The target is a bacterial GIY-YIG domain-containing protein.

Target sequence: MQNREYYLYITMNWYRTVIYVGVTGNLDVRMAQHKSREVNGFTSKYFIDRLVYYETFQYVYDAIEREKQIKRWSRSKKLNLIKTINPKLEDLSTPSR

Starting binder sequence: GLEEELEIYKENRLEVVNGLELQKALTKELIEEIRNSGRSKESVKAIIKQVKELAKEKINMHKKAIKEYEAEIEETKEKIKAAQ

Structure prediction before any mutation:
């Protein structure tokens, strides 16, 4: 029996030209990997993906099935889903604003 | 239908392909910024190595997504053929 949460997540690159859909068992760790800040003082914005949407699941198969469903959608349908909770496409992993 | 799904997958694949090309261009821009930073040659070389490793990770992510859409495209083409 697992006590972990699983996440379907959606990210967009810095210029919002590509939508990525994925599943993770640890959203905070996954988002930290996308926000590498250790390039010796250089901004890593070129490698940052913004977390624009996520859903939480108790069972990993449910998250995977949701991922497959969303990946099959057009860009506009994916954007419509994201905008139901995040109309400005802001980075949801950014601390408190 | 199946033909509409096929077009969606082709468009999704193209989006990722264009994203891959953008990522390559942005990586070149960052490397140029590092070269012009005024840091020592040794420091610049080490930093560029880190940037190239991060860029490789992003490139591989794009390539994986492209392969996934290519598989969807082929699967959908076979479904269309089987329905004829």
């Amino acid at each position: 029996m697992q006590n972990r949460e699983y996440y379907l997540y959606i990210t967009m690159n810095w210029y919002r030209t590509v939508i990525y859909v994925g599943v993770t068992g640890n959203l905070d760790v996954r988002m930290a990997q996308h926000k590498s800040r250790e390039v010796n003082g250089f901004t890593s914005k070129y490698f940052i993906d913004r977390l624009v949407y996520y859903e939480t699941f108790q069972y990993v198969y449910d998250a995977i099935e949701r991922e497959k469903q969303i990946k099959r959608w057009s860009r506009s349908k994916k954007l419509n889903l994201i905008k139901t909770i995040n109309p400005k496409l802001e980075d949801l992993s950014t601390p408190s604003r | 239908g199946l033909e509409e799904e096929l077009e969606i997958y082709k468009e999704n694949r193209l989006e990722v392909v264009n994203g891959l090309e953008l990522q390559k261009a942005l990586t070149k821009e960052l490397i140029e910024e590092i070269r012009n930073s005024g840091r020592s040659k040794e420091s610049v070389k080490a930093i560029i190595k880190q940037v190239k490793e991060l860029a490789k990770e992003k490139i591989n992510m794009h390539k994986k997504a492209i392969k996934e859409y290519e598989a969807e495209i082929e699967e959908t083409k076979e479904k269309i053929k089987a329905a004829q």

Every structure and binding effect described here is predicted by computation, not measured.

If we introduce N60D, H62Y and A65Q into the starting binder, we see tighter predicted binding. In the binder's second helix, H62 hydrogen-bonds to and packs against target Y20, whereas Y62 lies against target V18. Q65 reaches the backbone of target I19, a hydrogen bond that alanine's side chain cannot make. Position 60 has no lasting contact either way, while binder L54 and E57 newly engage target R37. No edit can take sole credit, and all three pass into the new parent.

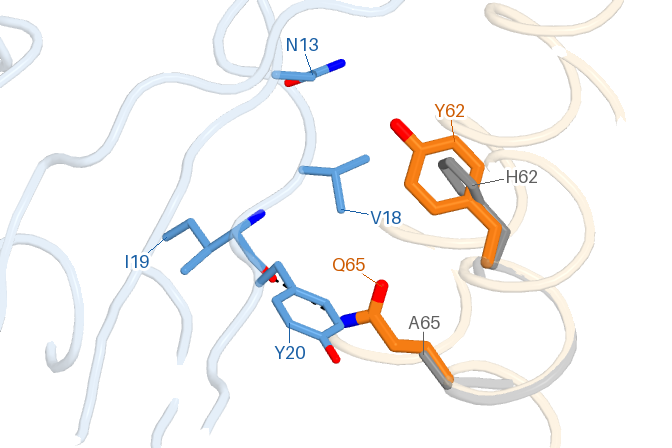
H62Y and A65Q near target V18, I19 and Y20, with old side chains gray, new ones orange and target residues blue. These views use one predicted model apiece and draw its polar contacts as dashes; the text follows the consensus of the predictions, so the two can differ.

Once I8V, E15M and M61H are introduced, the modelled interaction weakens. Binder positions 8 and 61 still rest on target S74 and Y20. In the first helix, E15 forms a salt bridge with target R75 and a hydrogen bond to the target I19 backbone, while methionine only packs there. Binder Q65 and Y69 also lose backbone hydrogen bonds, which a new bond from N12 to target K78 apparently cannot offset. The parent stays.

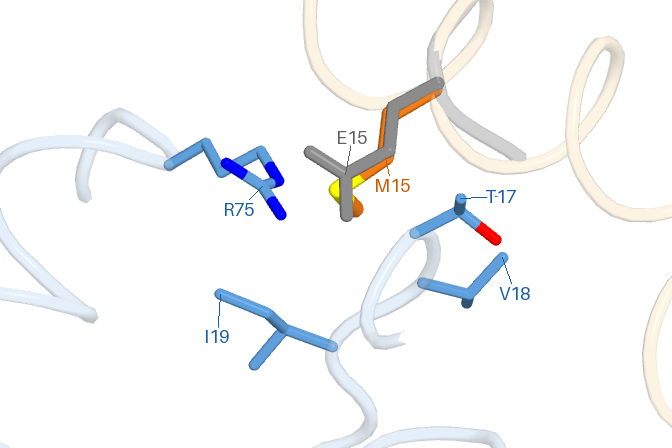
E15M beside target V18, I19 and R75.

The next variant carries E29Y, L30W and K58F, and the predicted verdict is destabilizing. Y29 settles against target Y46, and W30 extends leucine's contact with target F42 and F47 to T43 and Y46. F58 packs too, but gives up lysine's salt bridge with target D49. Added aromatic surface may be a poor exchange for that charge pair.

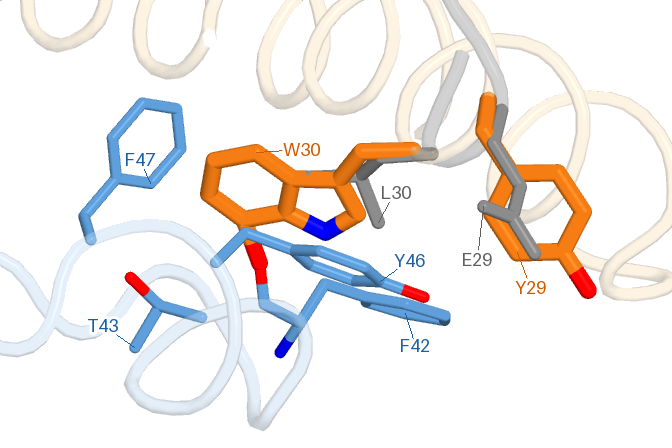
L30W and E29Y near target F42, T43, Y46 and F47.

In terms of predicted binding, Y62N makes the binder inferior to the parent. Tyrosine packs on target V18, while the shorter, polar asparagine finds no stable partner. This single edit suggests that the ring's cover of the valine matters.

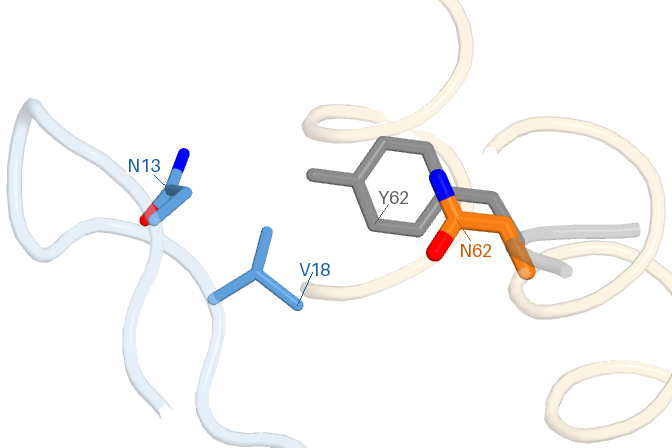
Y62N near target N13 and V18.

If we introduce Y62D instead, predicted binding becomes much looser. Aspartate packs against and hydrogen-bonds to target Y20, as the original histidine did, but leaves V18, and binder I8 slips off target S74. A hydrogen bond here seems no substitute for the aromatic packing, and partly burying a charge may add to the cost.

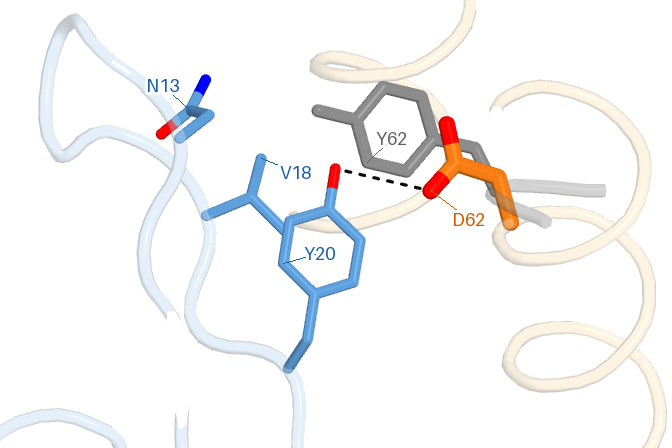
Y62D near target V18 and Y20.

With Y9F, G19A and V51D in place, the computed interaction weakens. F9 keeps tyrosine's contact with target R72, and A19 packs on target V18, which glycine only grazes. D51, in the second helix, presses against target F47. A carboxylate beside that nonpolar ring is a plausible liability, although the edits are not separated.

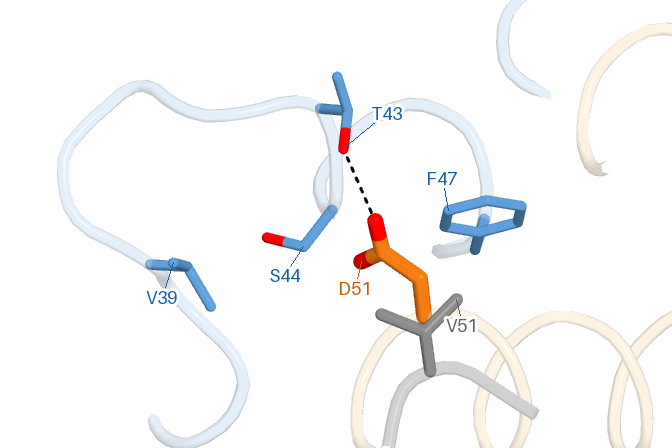
V51D near target V39 and F47.

For S37Y, L54W and A55L, the predicted verdict is strongly destabilizing. In the parent, S37 in the binder's connecting loop touches target F42, while L54 and A55 pack on target F47. All three replacements are larger, so crowding is possible, but the variant has no reliable docked structure to confirm it.

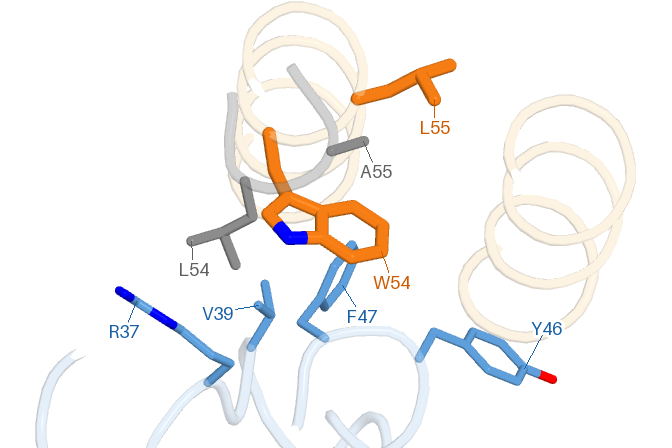
L54W and A55L overlaid on the parent's pose, near target R37, V39 and F47.

S37H alone is expected to leave the binder far inferior to the parent. Serine's contact with target F42 gives way to a model too uncertain to interpret. This loop site may have little room for a ring, which could also contribute to the result with S37Y.

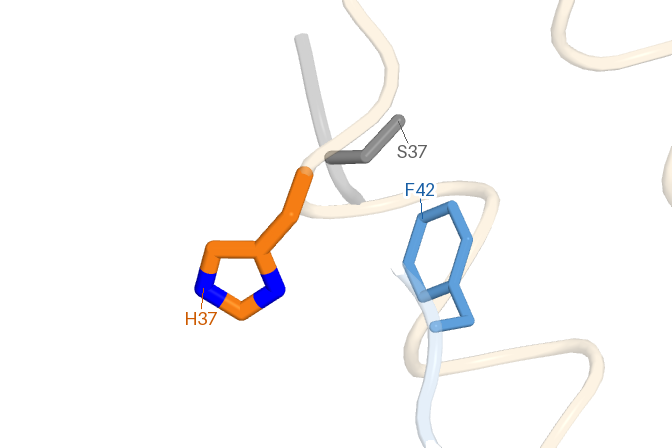
S37H overlaid on the parent's pose, beside target F42.

If we introduce E29N, I34K and Y69A, we see far looser predicted binding. The variant cannot be placed with confidence, so only the parent offers clues. There E29 hardly reaches target Y46, but I34 packs on target F42, and Y69 hydrogen-bonds to target K78 and the K71 backbone. Lysine brings charge to a nonpolar contact and alanine removes the hydrogen-bonding side chain, so either could be costly.

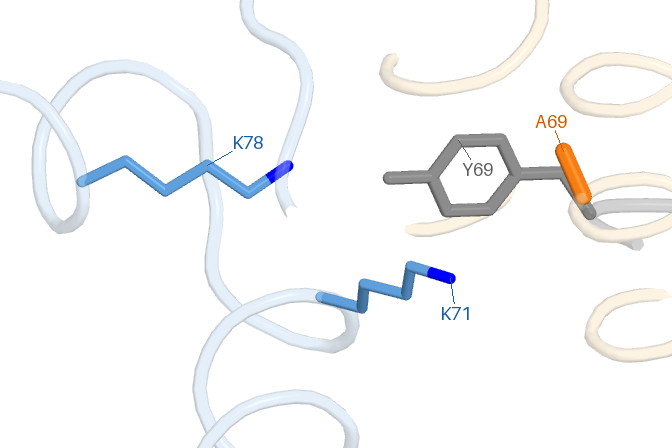
Y69A overlaid on the parent's pose, near target K71 and K78.

Once E15I, L26N and E29R are introduced, the modelled interaction weakens sharply. The binder shifts: position 15 leaves target V18, I19 and R75 for Y15 and Y46, and position 26 leaves those tyrosines for F47. R29 has no lasting partner, and binder L30, L54 and K58 lose packing on the target's phenylalanines. Removing both a polar anchor and a hydrophobic contact may let the helices slide.

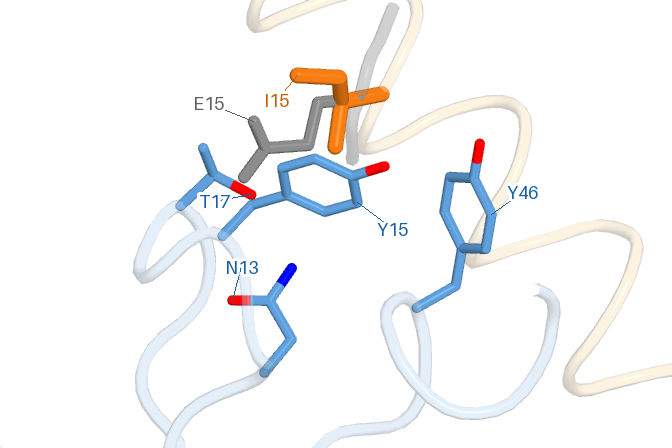
E15I near target Y15 and Y46, with the parent overlaid on the variant's pose.

The combination of I8Y, L30R and I34W is computed to be strongly destabilizing. In the parent, I8 rests on target S74, L30 on F42 and F47, and I34 on F42. Added bulk, or arginine's charge among the rings, might disrupt this fit, but no dependable pose emerges to identify the cause.

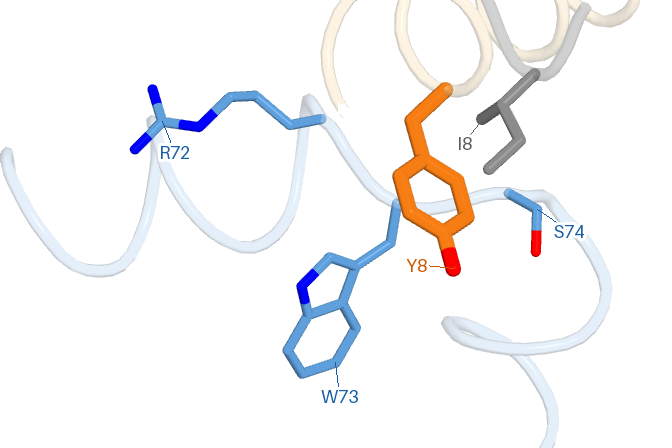
I8Y near target R72, W73 and S74.

As a predicted binder, the G19Y variant falls far below the parent. Tyrosine gains packing on target V18, but binder E15, one helical turn away, loses its own V18 contact and its hydrogen bond to the target I19 backbone. The ring appears to take space needed for the helix to approach this strand.

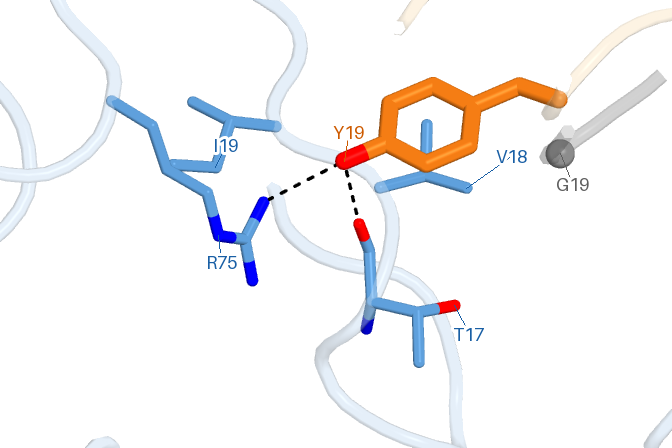
G19Y near target V18, I19 and R75.

If we introduce E29R alone, predicted binding holds about steady. Arginine, like glutamate, only brushes target Y46, and binder E33 loses contact with target F42 at little apparent cost. Tolerance of a charge reversal suggests that position 29 is peripheral, and that the earlier loss with E29R owes more to E15I or L26N. The parent keeps E29.

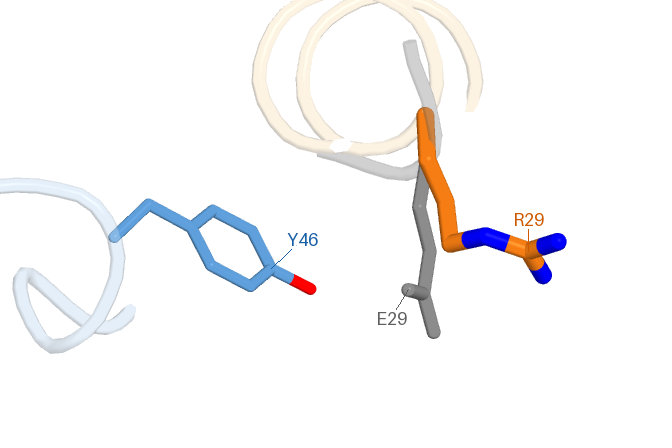
E29R beside target Y46.

Once V16F is introduced, the predicted interaction strengthens. Valine, in the first helix, scarcely reaches target V18, while phenylalanine packs on both V18 and Y20. Binder Q65 loses its hydrogen bond to the target I19 backbone, but the added nonpolar contact seems to outweigh this. Unlike position 19, this site apparently has room for a ring. The variant becomes the parent.

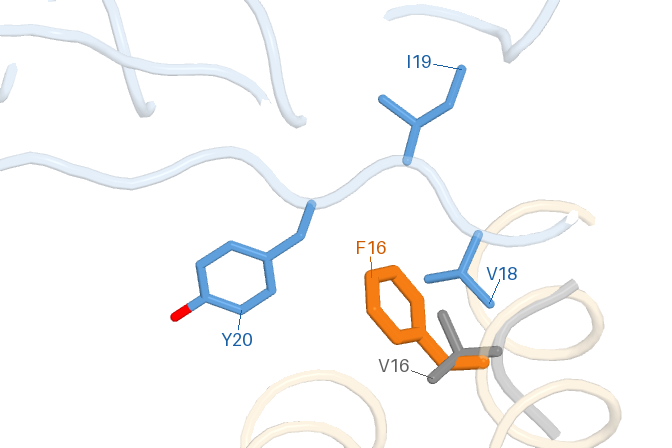
V16F near target V18, I19 and Y20.

For E15K, L22M and S37D, the computed verdict is strongly destabilizing. Lysine puts a positive charge where E15 pairs with target R75, and aspartate puts a negative one where S37 meets target F42. L22 only skims target Y15 and T17. The new charges are the likelier causes, though the predicted pose is too uncertain to tell.

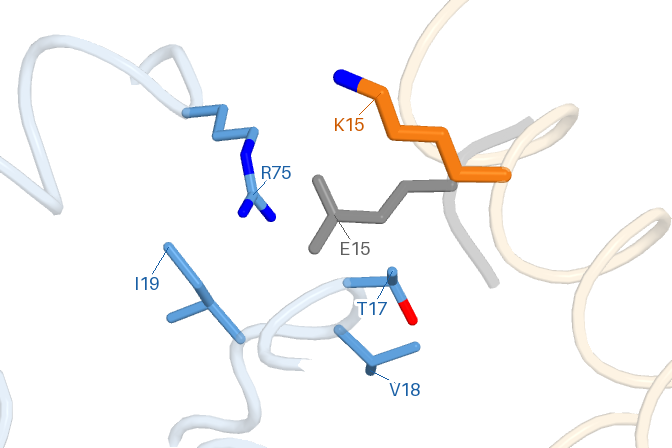
E15K overlaid on the parent's pose, near target V18, I19 and R75.

In terms of predicted binding, K58E makes the binder inferior to the parent. Lysine, in the second helix, pairs with target D49. Glutamate finds a new salt bridge with target R37 but remains close to D49, where like charges probably repel. Together with K58F, this argues for a positive side chain here.

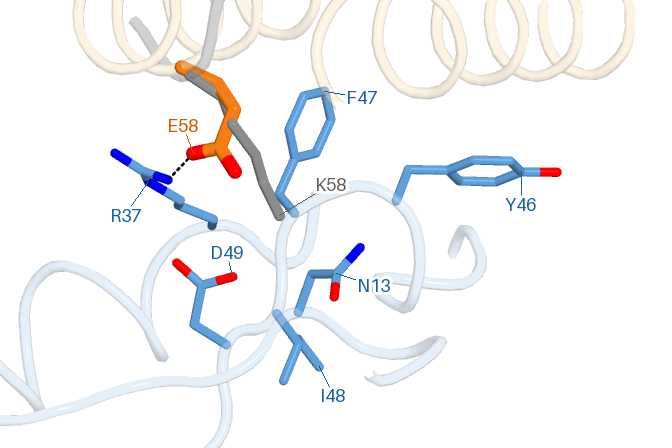
K58E near target R37, F47 and D49.

If we introduce I8P, Q23H and Y62L, modelled binding becomes much looser. Proline largely withdraws from target S74 and may distort the first helix. H23 packs on target F47 in place of glutamine's hydrogen bond to the target Y46 backbone, and L62 hardly reaches target V18. Binder N12 gains a bond to target K78, but L30 leaves target F42. Any of the edits could contribute.

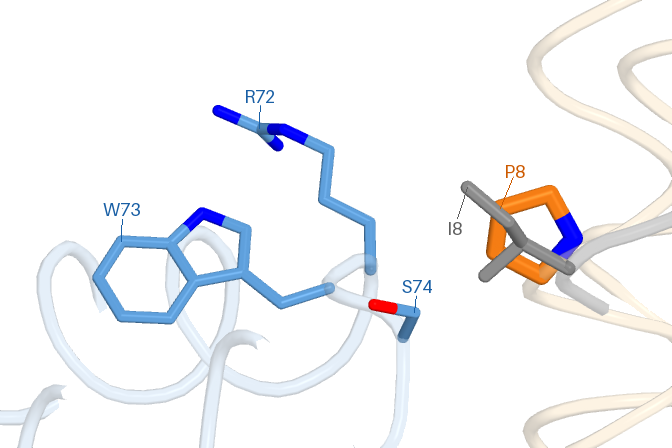
I8P near target R72, W73 and S74.

The best design carries V16F, N60D, H62Y and A65Q, and is predicted to bind far better than the starting binder, with a confidently modelled interface.

Final binder sequence: GLEEELEIYKENRLEFVNGLELQKALTKELIEEIRNSGRSKESVKAIIKQVKELAKEKIDMYKKQIKEYEAEIEETKEKIKAAQ

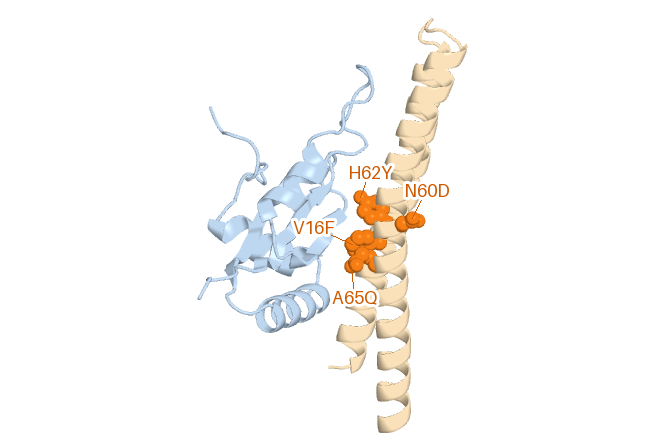
The final complex, with the target pale blue, the binder pale orange and side chains that differ from the start as orange spheres.

Against this target, the predictions favor aromatic side chains at binder positions 16 and 62, covering target V18 and, from position 16, Y20, where binder M61 and Q65 also pack. The target's aromatic surface of Y15, F42, Y46 and F47 appears to suit the binder's aliphatic L26, L30, I34, I47, V51, L54 and A55, although the evidence comes from combined edits.

Around this packing, the models favor a negative charge at binder position 15 facing target R75 and a positive one at 58 facing target D49. They also retain hydrogen bonds to the target backbone from binder N12, E15, Q23, R39 and Y69. Position 29 tolerates either charge. The predictions argue against rings at binder positions 19 and 37, short polar residues at 62 and, less certainly, new charges against the target's phenylalanines.